User: The target is a STAS/SEC14 domain-containing protein from Nitrospira.

Target sequence: MSYNLKVIPISEFLRSDVTGVVDLKASRELLKGLIEICAKENLDRILIDGREASSSASTVDVWTLANDLGTLGLSRDYRVAVLNRPKDDFDRMAFLELCATNRGYQLRAFRGFEEAFTWLTAGDEVGE

Starting nanobody, numbered sequentially: EVQLQASGGGFVQPGGSLRLSCAASGSGFSRLAIGWFRQAPGKEREFVSAISSGSNPKSYYADSVKGRFTISRDNSKNTVYLQMNSLRAEDTATYYCAPLKVSADSDDPDYWGQGTQVTVSS

All structures and binding effects here are computed predictions, not measurements.

What happens on changing the binder's alanine 50 to arginine, leucine 100 to lysine and serine 103 to arginine?

Reply: Ala50 sits in CDR2 and the others in CDR3. Their contacts are unknown, because the starting nanobody has no reliable placement on the target. The variant ranks lower and is not reliably placed either.

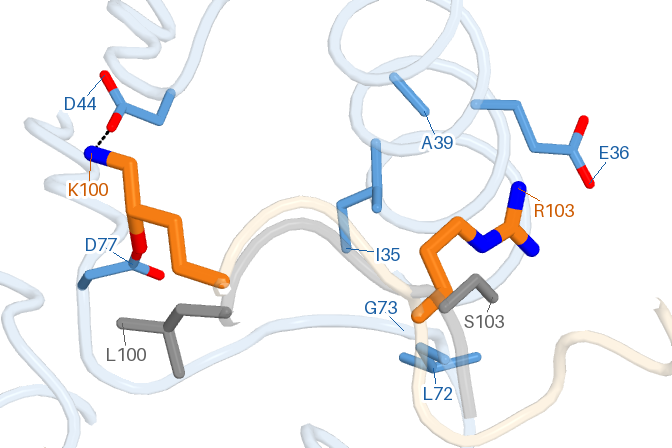
Leucine 100 to lysine and serine 103 to arginine, old side chains gray and new orange, with target residues including Glu36, Asp44 and Asp77 in blue. These views use one predicted model apiece and draw its polar contacts as dashes; the text goes by what most predictions agree on, which may be fewer bonds.

User: What about serine 52 to tyrosine, lysine 101 to glutamine and serine 103 to phenylalanine?

Reply: Ser52 lies in CDR2 and, like the two CDR3 residues, has no known partner. Predicted affinity falls. The pose stays uncertain, so contacts offer no explanation.

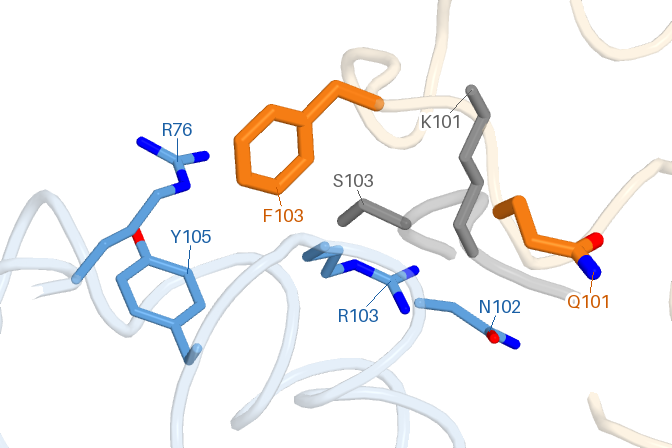
Serine 103 to phenylalanine and lysine 101 to glutamine, with target Arg76, Asn102, Arg103 and Tyr105.

User: And serine 52 to glutamate, leucine 100 to phenylalanine and valine 102 to isoleucine?

Reply: This adds an acid to CDR2 and enlarges two hydrophobic CDR3 residues. It comes out behind in the prediction, again without a dependable pose.

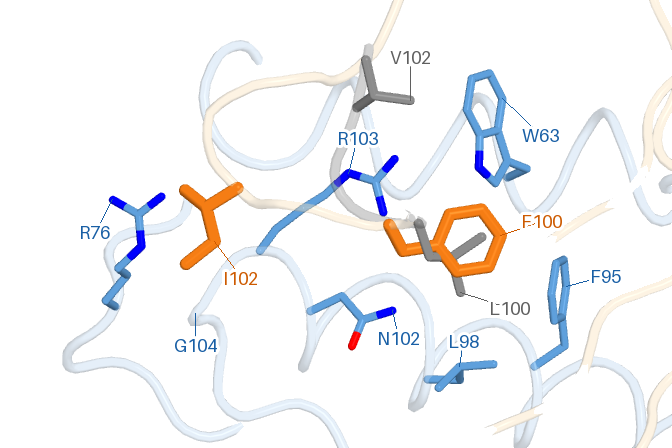
Leucine 100 to phenylalanine and valine 102 to isoleucine, with target Trp63, Asn102 and Arg103.

User: How about serine 52 to arginine, lysine 101 to arginine and alanine 104 to proline?

Reply: CDR2 gains a positive charge, and proline restricts the CDR3 backbone. The variant is inferior by the score, and its placement is unresolved.

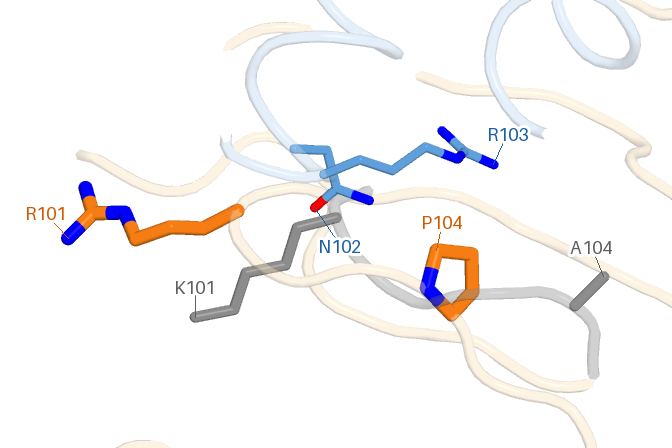
Lysine 101 to arginine and alanine 104 to proline, with target Asn102 and Arg103.

User: What of alanine 33 to valine, serine 52 to histidine and valine 102 to alanine?

Reply: With Ala33 in CDR1, this alters all three loops. It is predicted to impair binding, and no trustworthy contacts emerge.

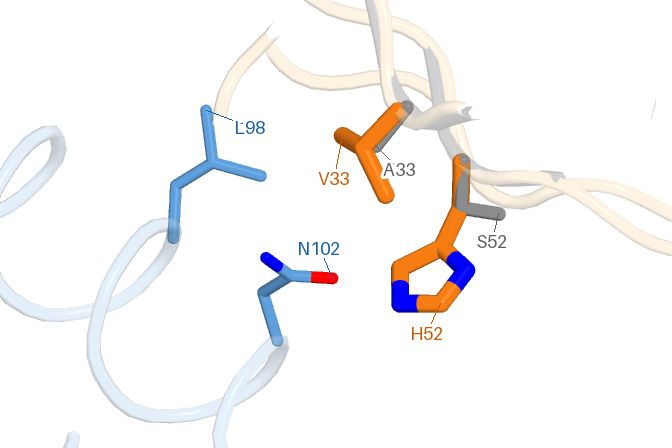
Serine 52 to histidine and alanine 33 to valine, with target Leu98 and Asn102.

User: What does leucine 100 to serine do alone?

Reply: A small polar side chain replaces a hydrophobic one in CDR3. The variant ranks lower, with no settled pose to show why.

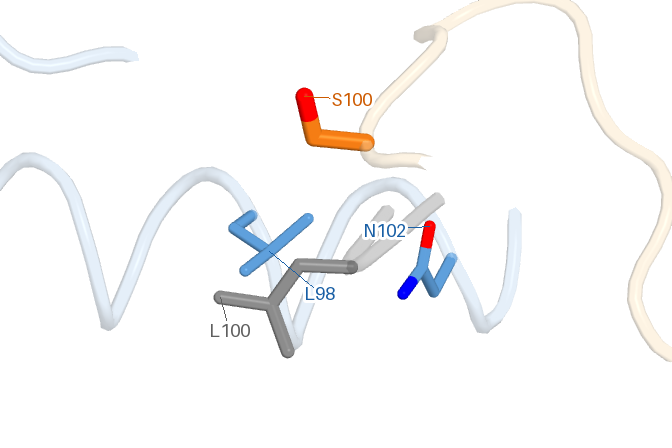
Leucine 100 to serine, with target Leu98 and Asn102.

User: And alanine 33 to tyrosine?

Reply: A methyl group in CDR1 gives way to a bulky aromatic side chain. Predicted affinity falls and the pose remains uncertain. The starting nanobody is still the incumbent.

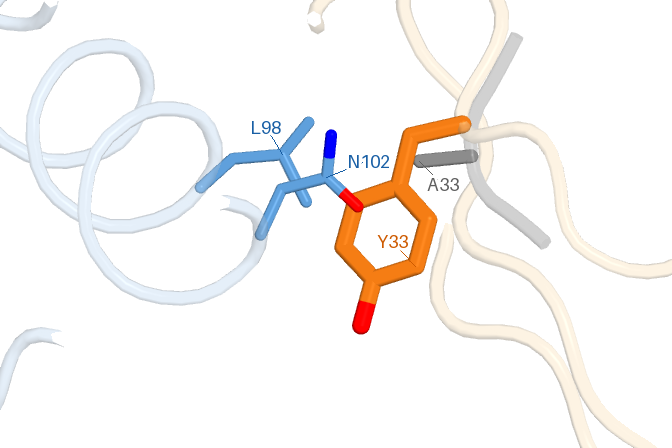
Alanine 33 to tyrosine, with target Leu98 and Asn102.

User: What about alanine 33 to threonine, asparagine 56 to serine and leucine 100 to glutamate?

Reply: These residues, one in each loop, have no established contacts. The variant ranks far higher and becomes the incumbent.

A defined pose now appears. The binder's Glu100 forms a salt bridge with target Arg103, hydrogen-bonds to Trp63 and Asn102, and rests against Trp63 and Cys99. Its backbone also hydrogen-bonds to Trp63 and Arg103. The binder's Thr33 hydrogen-bonds to target Asn102, while Ser56 makes no lasting contact.

Glutamate plausibly offers a negative charge and polar reach that leucine, lysine, phenylalanine and serine cannot combine, and threonine adds a compact hydrogen-bonding group. The substitutions arrive together, however, so none can take sole credit.

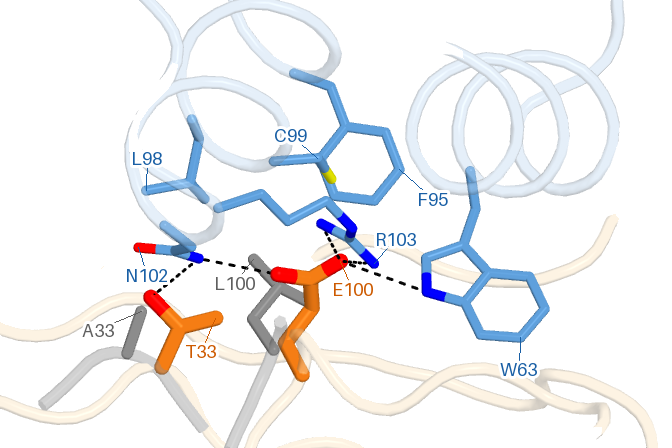
Leucine 100 to glutamate and alanine 33 to threonine, with target Trp63, Cys99, Asn102 and Arg103.

User: On that incumbent, what does alanine 104 to isoleucine do?

Reply: Ala104 in CDR3 lies against target Trp63. The substitution is predicted to improve binding and is carried forward. Ile104 meets the same tryptophan, and its larger hydrophobic side chain probably covers more of the ring.

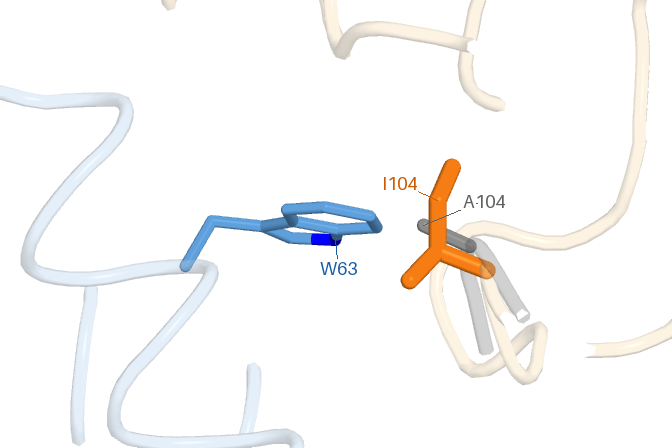
Alanine 104 to isoleucine, with target Trp63.

User: And threonine 33 to leucine?

Reply: Thr33 hydrogen-bonds to target Asn102. Predicted affinity falls sharply, so threonine stays.

Leu33 touches target Trp63, Leu98, Cys99 and Asn102, but its side chain cannot hydrogen-bond, and the nanobody shifts. Binder Phe37, Phe47 and Ala50 gain contacts with target Val60, Thr59 and Phe95, respectively. Meanwhile, binder Phe47 leaves target Trp63, Tyr60 leaves Leu98, and the Tyr61 backbone loses its hydrogen bond to Thr59. The new packing apparently cannot repay the lost bond and the displaced framework.

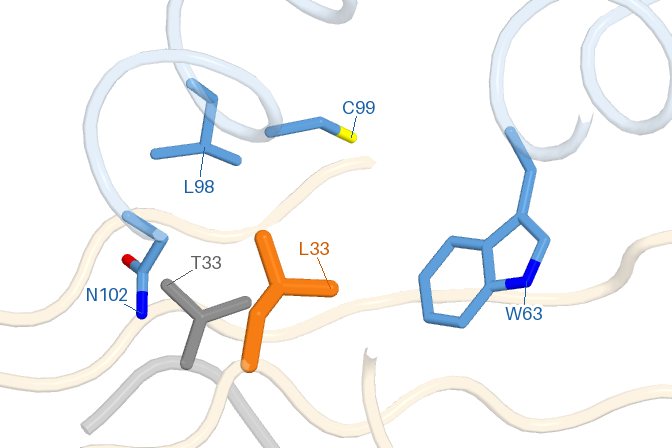
Threonine 33 to leucine, with target Trp63, Leu98, Cys99 and Asn102.

User: What about threonine 33 to valine, glutamate 100 to isoleucine and valine 102 to asparagine?

Reply: Thr33 and Glu100 make the polar network with target Trp63, Asn102 and Arg103, whereas binder Val102 only grazes target Trp63, Asn67 and Arg103. The variant comes out far behind in the prediction and has no reliable pose. Valine resembles threonine in shape but lacks its hydroxyl, and isoleucine cannot form a salt bridge, so losing that network is a likely cause.

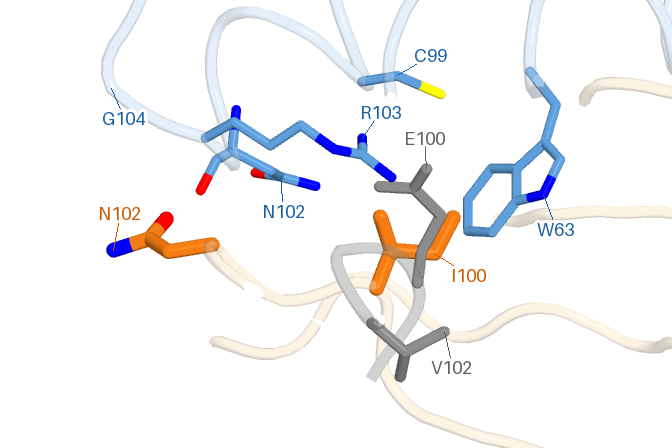
Glutamate 100 to isoleucine and valine 102 to asparagine, with target Trp63, Asn102 and Arg103.

User: How about threonine 33 to isoleucine, serine 52 to glycine and isoleucine 104 to alanine?

Reply: These residues contact target Asn102, Leu98 and Trp63, respectively. The variant is far inferior by the score, and its placement becomes uncertain even with Glu100 present. Ala104 is compatible with a defined pose in an earlier incumbent, so suspicion falls more on positions 33 and 52, though their effects cannot be separated.

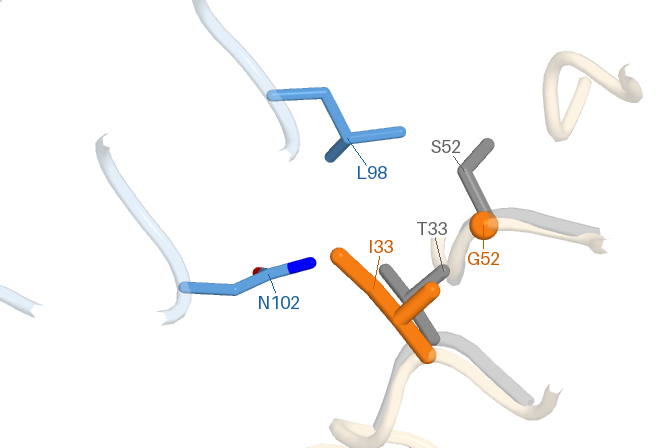
Threonine 33 to isoleucine and serine 52 to glycine, with target Leu98 and Asn102.

User: And threonine 33 to alanine, glutamate 100 to leucine and lysine 101 to histidine?

Reply: Thr33 and Glu100 supply the polar network, and Lys101 leans on target Asn102 and Arg103. The variant ranks far lower, with no dependable pose. It restores the starting residues at 33 and 100, which suggests that Ser56 and Ile104 cannot make up for that network, although His101 may also contribute to the drop.

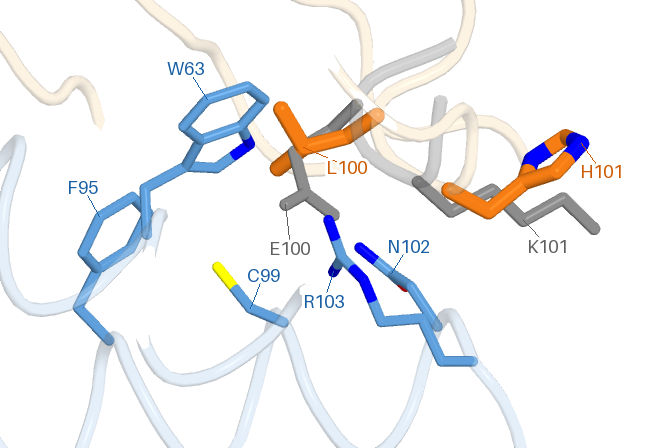
Glutamate 100 to leucine and lysine 101 to histidine, with target Trp63, Asn102 and Arg103.

User: What of lysine 101 to asparagine, serine 103 to proline and serine 106 to aspartate?

Reply: All are in CDR3. Lys101 touches target Asn102 and Arg103, while neither serine has a persistent partner. Predicted affinity rises, making this the incumbent.

Asn101 keeps both contacts and adds a hydrogen bond to the backbone of target Asn102. Pro103 and Asp106 make no consistent contact, and the Glu100 backbone loses its hydrogen bond to target Trp63. The new bond may help, as may removing a positive charge beside target Arg103 or stiffening the loop with proline, but no variant isolates these effects.

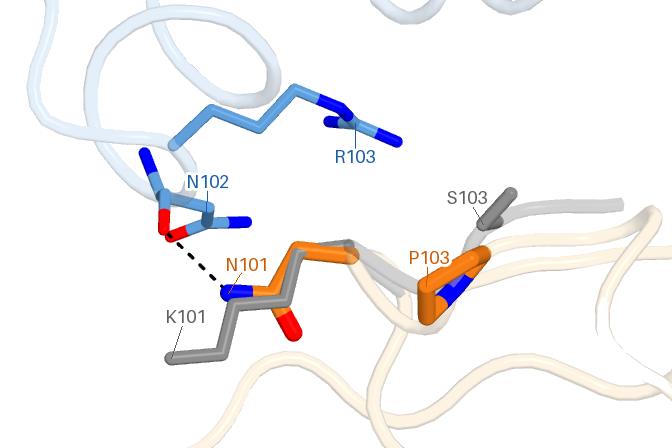
Lysine 101 to asparagine and serine 103 to proline, with target Asn102 and Arg103.

User: What about threonine 33 to tyrosine, glutamate 100 to threonine and isoleucine 104 to valine?

Reply: Thr33 bonds to target Asn102, Glu100 engages Trp63, Cys99, Asn102 and Arg103, and Ile104 rests on Trp63. The substitutions are predicted to impair binding greatly, and the incumbent stands. No reliable pose remains. Threonine at 100 is short and uncharged, tyrosine may crowd position 33, and valine offers less packing surface, so any of them could contribute.

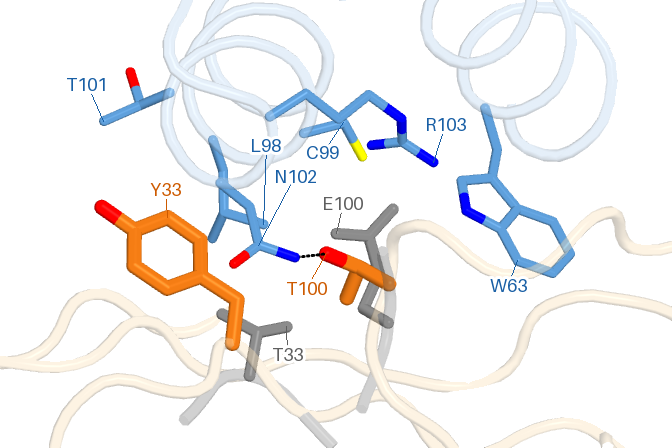
Glutamate 100 to threonine and threonine 33 to tyrosine, with target Trp63, Leu98, Asn102 and Arg103.

User: Which design is best overall, and what does this target want from a binder?

Reply: The best is the incumbent carrying Thr33, Ser56, Glu100, Asn101, Pro103, Ile104 and Asp106. It ranks far higher than the start and has a confidently predicted interface.

Its sequence: EVQLQASGGGFVQPGGSLRLSCAASGSGFSRLTIGWFRQAPGKEREFVSAISSGSSPKSYYADSVKGRFTISRDNSKNTVYLQMNSLRAEDTATYYCAPENVPIDDDDPDYWGQGTQVTVSS

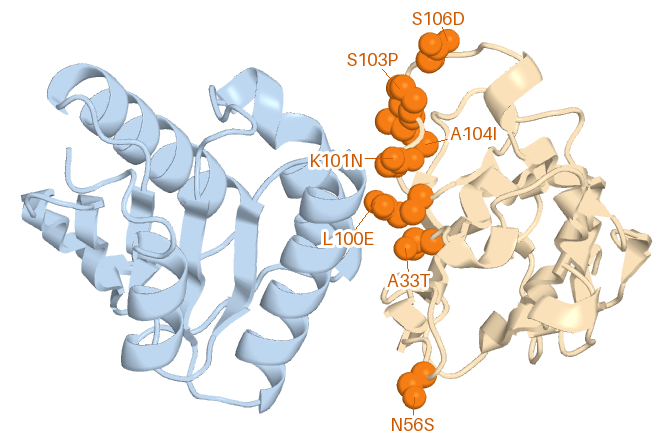
The whole final complex, target pale blue and binder pale orange, with side chains that differ from the start as orange spheres.

The predictions favor a binder that combines polar bonds with hydrophobic packing on the target's helical surface around Trp63, Phe95, Leu98, Asn102 and Arg103. At the center, they favor glutamate at binder position 100, pairing with target Arg103 and hydrogen-bonding to Trp63 and Asn102, along with threonine's small hydroxyl-bearing side chain at 33, which also bonds to Asn102. They prefer hydrophobic isoleucine over alanine at 104, against target Trp63. Neutral, polar asparagine at 101 also appears suitable, though its support comes only from a combined substitution.

Around this center, the favored pose keeps the binder's framework aromatics in place: Phe37 on target Trp63, Phe47 on Trp63 and Phe95, and Tyr60 on Phe95 and Leu98. Binder Ser52 touches target Leu98, and the Tyr61 backbone bonds to target Thr59. The binder's Ser56, Pro103 and Asp106 have no demonstrated role of their own.

The predictions disfavor leucine at 33, despite its added packing, and every tested combination that gives up Thr33, whether or not Glu100 is lost with it.